# Substitutions in a nanobody designed against a DUF1273 family protein

The starting design is a 122-residue nanobody (VHH) modelled against a DUF1273 family protein from Actinomycetes.

Target sequence: MMIIGISGHQNLPEAARRRAEDDIRALLRGQHEPFTGMASLAEGADQLFAELVLAAGGKLHAVIPSLAYETTFRGNALDTYLRLLDAAADTTRLPFDVPDESAYHAAGNYIVEHCDLLVAVWDGQPARGLGGTGDAVAHARMLGREVLVSWPQGVQRA

Starting nanobody: EVQLVESGGRLVRTGGSLRLSCAASGRTSNIREMGWFRQAPGKEREVVAAITRNLGFTWHADFVKGRFTISRDNAKNTVYLQMNSLKPEDTAVYYCAANAYNPSRGRLSNYWGQGTQVTVSS

Every structure and change in binding here comes from a computational model, and none is measured. Residues are numbered sequentially along each chain, not by an antibody scheme.

All three CDR loops converge on the target strand running from D90 to R93. CDR1 contributes R32 and E33, CDR2 contributes T52, N54 and L55, and CDR3 contributes L108 and N110. Around them, the binder's aromatic F57, W59 and Y101 meet neighbouring strands and helices, while its framework residues F37 and V47 rest against target P95.

Each round makes one change to the parent, the best design so far.

## Round 1: L55R

The predicted status of L55R is greatly diminished affinity versus the parent. In CDR2, L55 lies against target K59 and D90 and hydrogen-bonds to D90 through its backbone. The arginine variant has no reliable placement on the target. Arginine could in principle pair with D90, but it may bring its positive charge too near K59. Leucine stays.

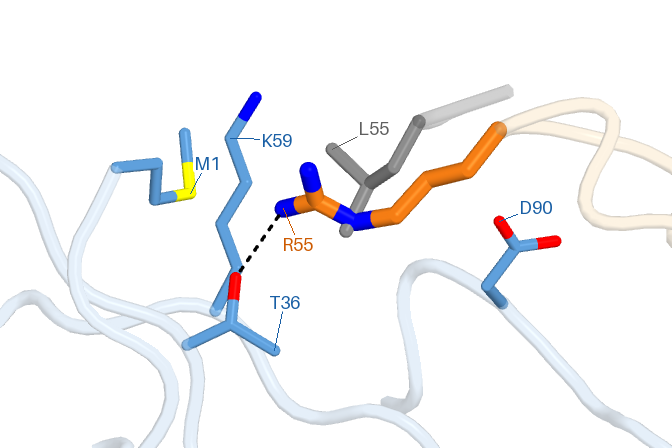
L55R is shown with the old side chain in gray, the new one in orange, and target T36, K59 and D90 in blue. Dashes in these pictures mark polar contacts in a single prediction; the description keeps to bonds found in a majority of the models.

## Round 2: R32L

If R32L goes ahead, the parent is expected to be by far the better binder. R32 in CDR1 hydrogen-bonds to the backbone of target L85 and to T91, against which it also packs. Leucine's side chain cannot donate hydrogen bonds, which may be why the model finds no convincing complex. The change is dropped.

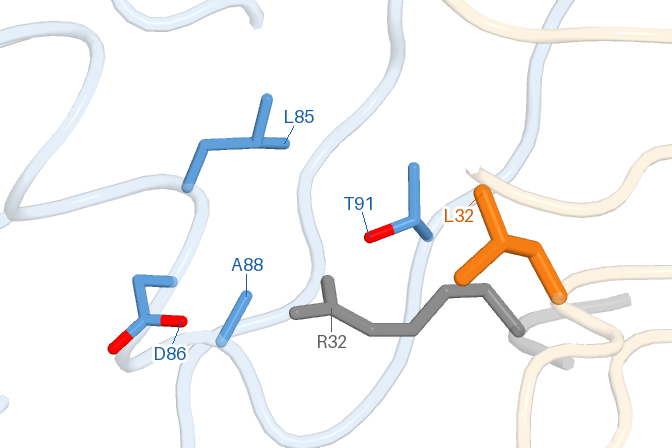
R32L is shown beside target L85, D86, A88 and T91.

## Round 3: F57Y

F57Y likely makes a much looser binder than the parent, according to the model. The CDR2 phenylalanine rests on target strand residues I3, M38 and H61. Tyrosine adds only a hydroxyl, yet the binding mode becomes uncertain. This largely nonpolar patch may lack the room or a suitable partner for that group, and F57 is kept.

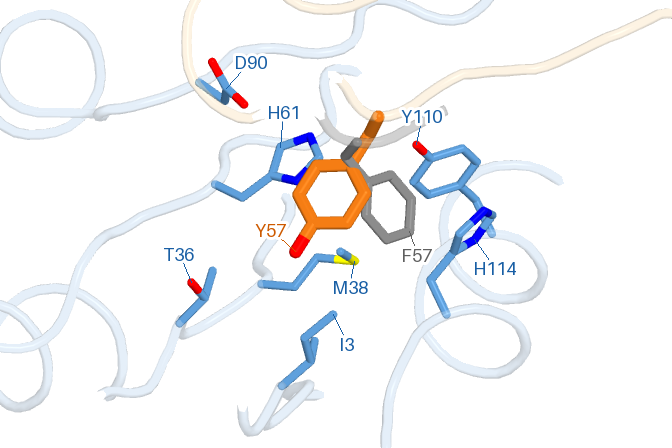
F57Y is shown among target I3, M38, H61, Y110 and H114.

## Round 4: R32K

R32K leaves predicted affinity far below the parent's and is set aside. Lysine preserves the charge at this CDR1 position, but no dependable complex emerges. Charge alone therefore seems insufficient: bridging target L85 and T91 probably takes the reach and branched hydrogen-bond donors of arginine.

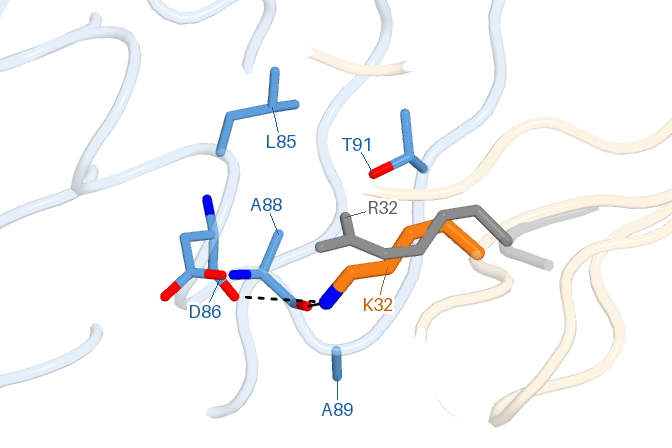
R32K is shown with target L85, D86, A88, A89 and T91.

## Round 5: L55G

If L55G is made, the parent will be much the better binder, the model predicts. Glycine removes the side chain that leans on target K59 and D90, and its flexibility may unsettle the CDR2 backbone that bonds to D90. The variant's position is too uncertain to confirm either effect. Leucine again stays.

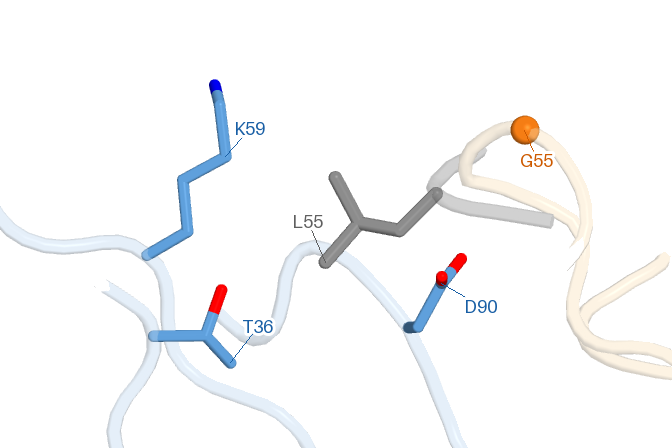
L55G is overlaid on the parent's pose near target T36, K59 and D90.

## Round 6: E33H

E33H is predicted to make the binder far looser than the parent. E33 in CDR1 packs against target T92 and hydrogen-bonds to the backbone of R93. With histidine, the model cannot settle on an interface. A rigid ring may fail to put an acceptor where the flexible glutamate does, and E33 is retained.

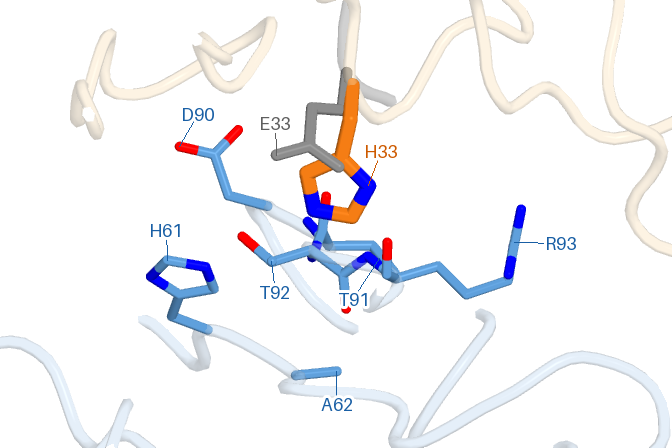
E33H is overlaid on the parent's pose beside target H61, T91, T92 and R93.

## Round 7: Y101R

The computed status of Y101R is sharply reduced affinity, so the parent stands. Y101 in CDR3 lies against L85 and D86 on a target helix. Arginine trades that broad aromatic face for a flexible, charged chain that plausibly covers the helix less well, though no trustworthy structure is available to show it.

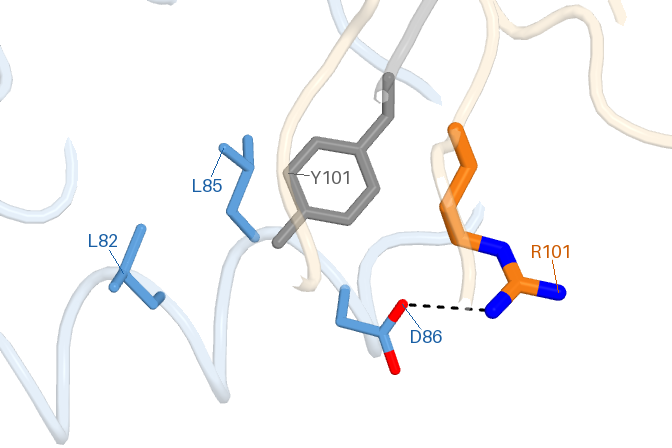
Y101R is shown against target L82, L85 and D86.

## Round 8: N54R

If N54R goes ahead, the parent is predicted to remain the better binder. N54 in CDR2 hydrogen-bonds to the backbone of target A89, while its own backbone bonds to D90. Arginine keeps the D90 bond but merely packs against A89, and binder L55 loses contact with target K59. The new positive charge also sits near K59. The missing bond and the repulsion may both contribute, and the change is not kept.

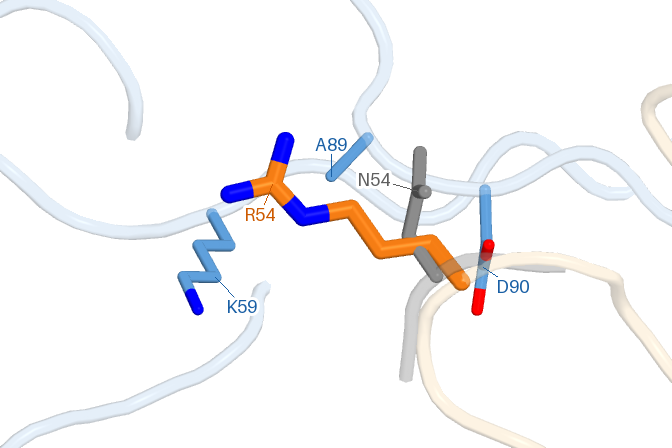
N54R is shown near target K59, A89 and D90.

## Round 9: L108E

L108E likely gives a far looser binder than the parent, in the model's estimate. L108 in CDR3 nestles against target I64, T91 and R93. Although glutamate might seem a natural partner for R93, the variant cannot be placed with confidence. The cost of burying a charge beside I64 may outweigh any attraction. Leucine remains.

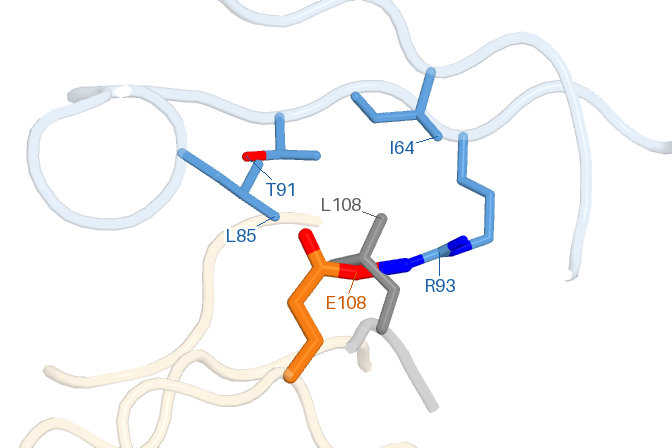
L108E is shown among target I64, L85, T91 and R93.

## Round 10: W59T

The predicted status of W59T is improved affinity over the parent. W59 in CDR2 packs against Y110 on a target helix, and the much smaller threonine maintains that contact. Elsewhere, binder N99 gains a hydrogen bond to target R93, while binder L55 loses its contact with K59. Removing bulk may let the nanobody settle more favourably along the central strand. The W59T variant becomes the parent.

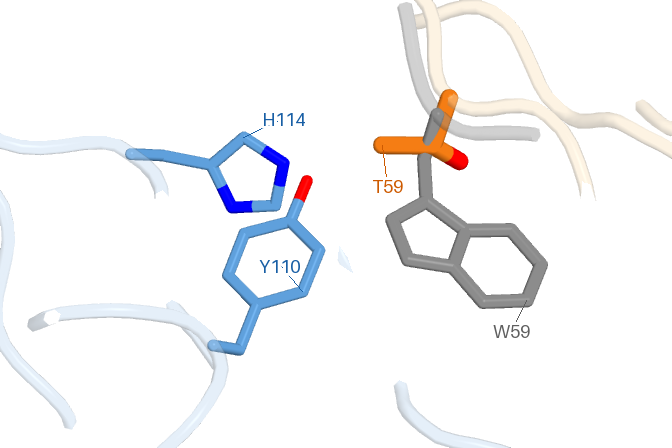
W59T is shown beside target Y110 and H114.

## Round 11: N110Q

If N110Q goes ahead, the parent is expected to be outperformed as a binder. This CDR3 residue hydrogen-bonds to target R93 both before and after, so the contacts alone do not explain the gain. Glutamine's extra methylene may let the same amide approach at a better angle. The parent now carries W59T and N110Q.

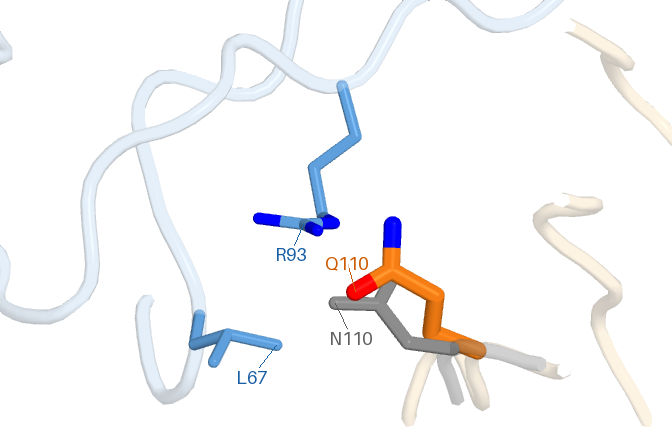
N110Q is shown with target L67 and R93.

## Round 12: F57N

F57N is predicted to make a much looser binder than the parent. In this parent, the CDR2 ring touches target M38, H61, Y110 and H114, spanning strand and helix. Small, polar asparagine probably cannot fill that space, and no clear binding mode survives. The change is discarded.

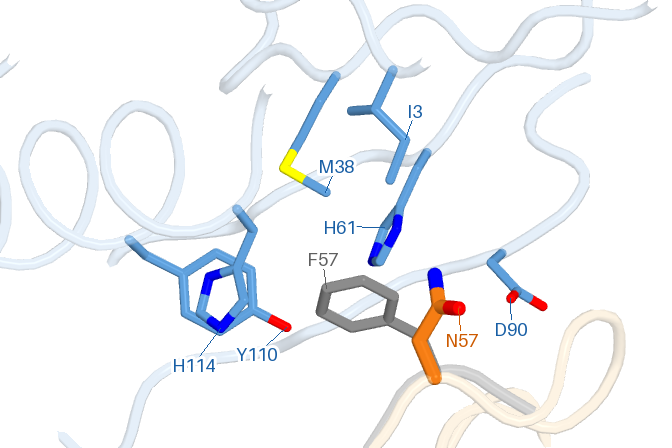
F57N is overlaid on the parent's pose among target M38, H61, Y110 and H114.

## Round 13: N54K

With N54K, computed affinity is roughly retained from the parent. Lysine exchanges the hydrogen bond to target A89 for packing and keeps the backbone bond to D90, while binder L55 gains contact with A89. Neither a positive charge nor loss of the A89 bond is therefore always costly here. The contrast with N54R could reflect side-chain shape, the added packing or the different parent. The parent keeps N54.

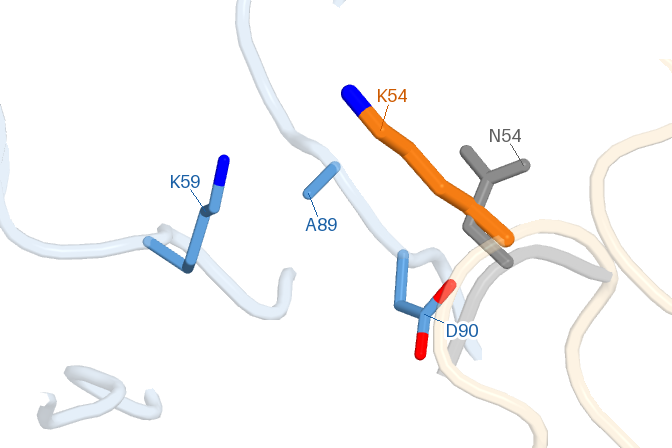
N54K is shown near target K59, A89 and D90.

## Round 14: R53N

If R53N is made, the parent is predicted to be about matched as a binder. Arginine at this CDR2 position only grazes target D90, and asparagine does the same. Despite their opposite charges, R53 and D90 appear to gain little from each other. The parent is unchanged.

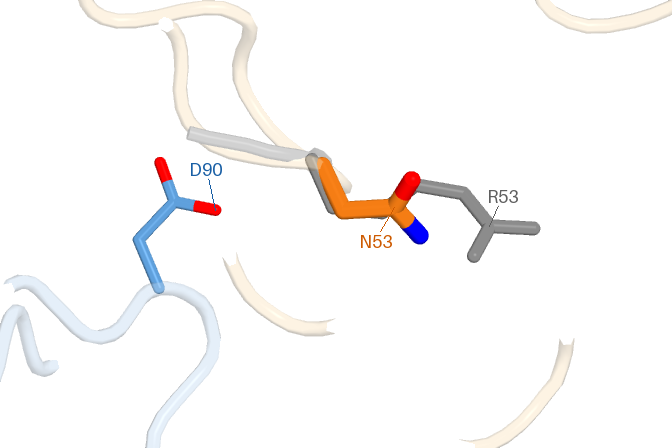
R53N is shown beside target D90.

## Round 15: R32K

R32K, now made alongside W59T and N110Q, is predicted to leave the binder far looser than the parent. This time the contacts can be read: lysine still packs against target T91, but the hydrogen bonds to T91 and the L85 backbone are gone. Their loss supports the inference that arginine's bonding geometry matters here, and R32 stays.

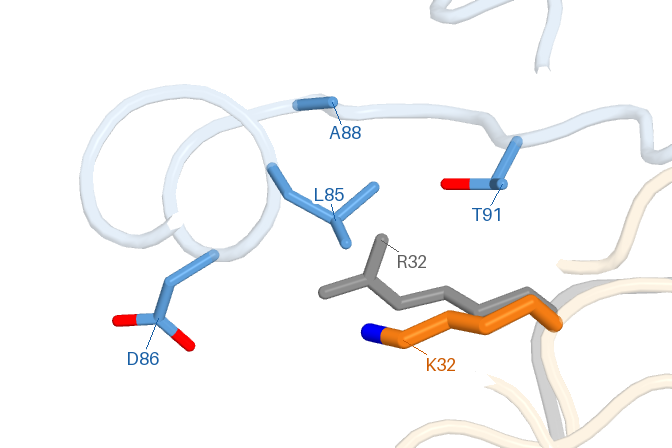
R32K is shown with target L85, D86, A88 and T91.

## Round 16: E33Y

The modelled status of E33Y is greatly diminished affinity versus the parent. Tyrosine may be too bulky to lie against target T92 and accept a hydrogen bond from the R93 backbone as glutamate can. The arrangement of the complex becomes doubtful, and the change is dropped.

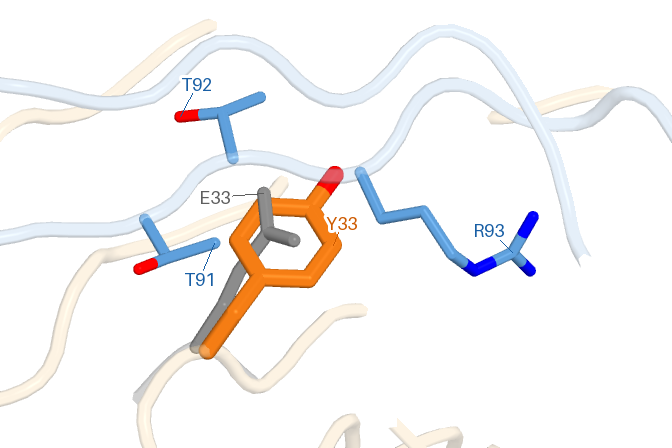
E33Y is shown beside target T91, T92 and R93.

## Round 17: E33L

If E33L goes ahead, the parent is expected to bind far better than the variant. Leucine is nearer glutamate in size, but its side chain cannot bond to the target's R93 backbone, and it too yields no credible complex. Together with histidine and tyrosine, this suggests that the position needs a precisely placed acceptor. Glutamate is kept.

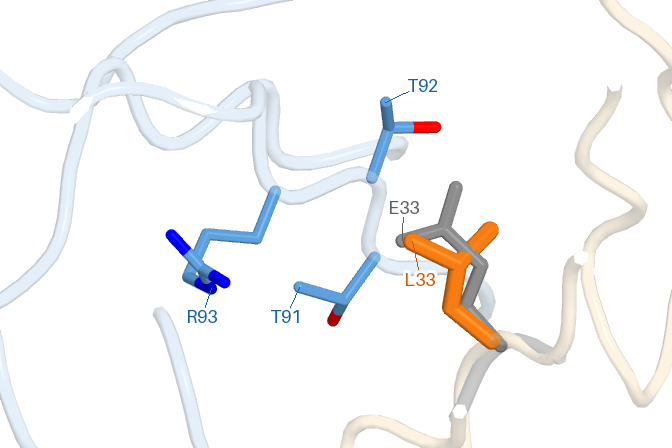
E33L is overlaid on the parent's pose beside target T91, T92 and R93.

## The resulting design: W59T with N110Q

The best design overall carries W59T and N110Q and is predicted to bind far better than the starting nanobody.

Final nanobody: EVQLVESGGRLVRTGGSLRLSCAASGRTSNIREMGWFRQAPGKEREVVAAITRNLGFTTHADFVKGRFTISRDNAKNTVYLQMNSLKPEDTAVYYCAANAYNPSRGRLSQYWGQGTQVTVSS

Its interface is modelled with confidence and also includes binder R107 resting against target E70.

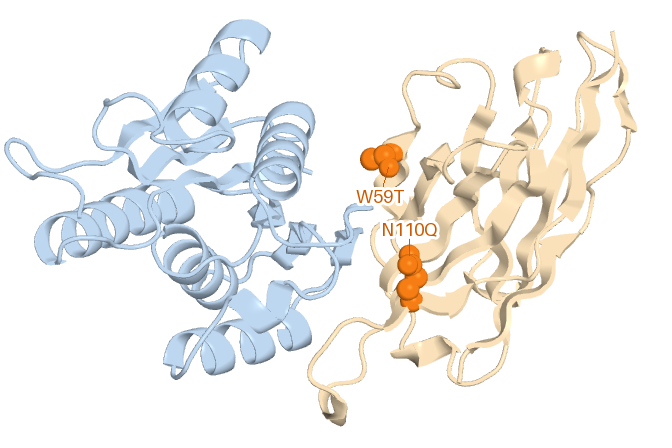
The whole final complex is shown with the target in pale blue, the binder in pale orange, and the side chains from W59T and N110Q as orange spheres.

## What this target wants from a binder

The predictions favour well-placed hydrogen bonds along the target strand from D90 to R93. On the binder, that means arginine at 32 to bridge L85 and T91, glutamate at 33 to reach the R93 backbone, and glutamine over asparagine at 110, joining N99 in bonding to R93. Binder T52 and the backbone at 54 and 55 hold target D90.

Around these bonds, the model favours leucine at binder positions 55 and 108, phenylalanine at 57 and tyrosine at 101 for packing, with compact threonine preferred to tryptophan at 59. There is some latitude at 53, which accepts asparagine, and at 54, which accepts lysine, although arginine there fares worse in the starting design.

The changes to avoid, on these predictions, are those that put a charge at 55, 101 or 108, remove the side chain at 55, add polarity at 57, or replace the carboxylate at 33 with a ring or a hydrocarbon. Even conservative swaps such as R32K and F57Y carry a large predicted cost.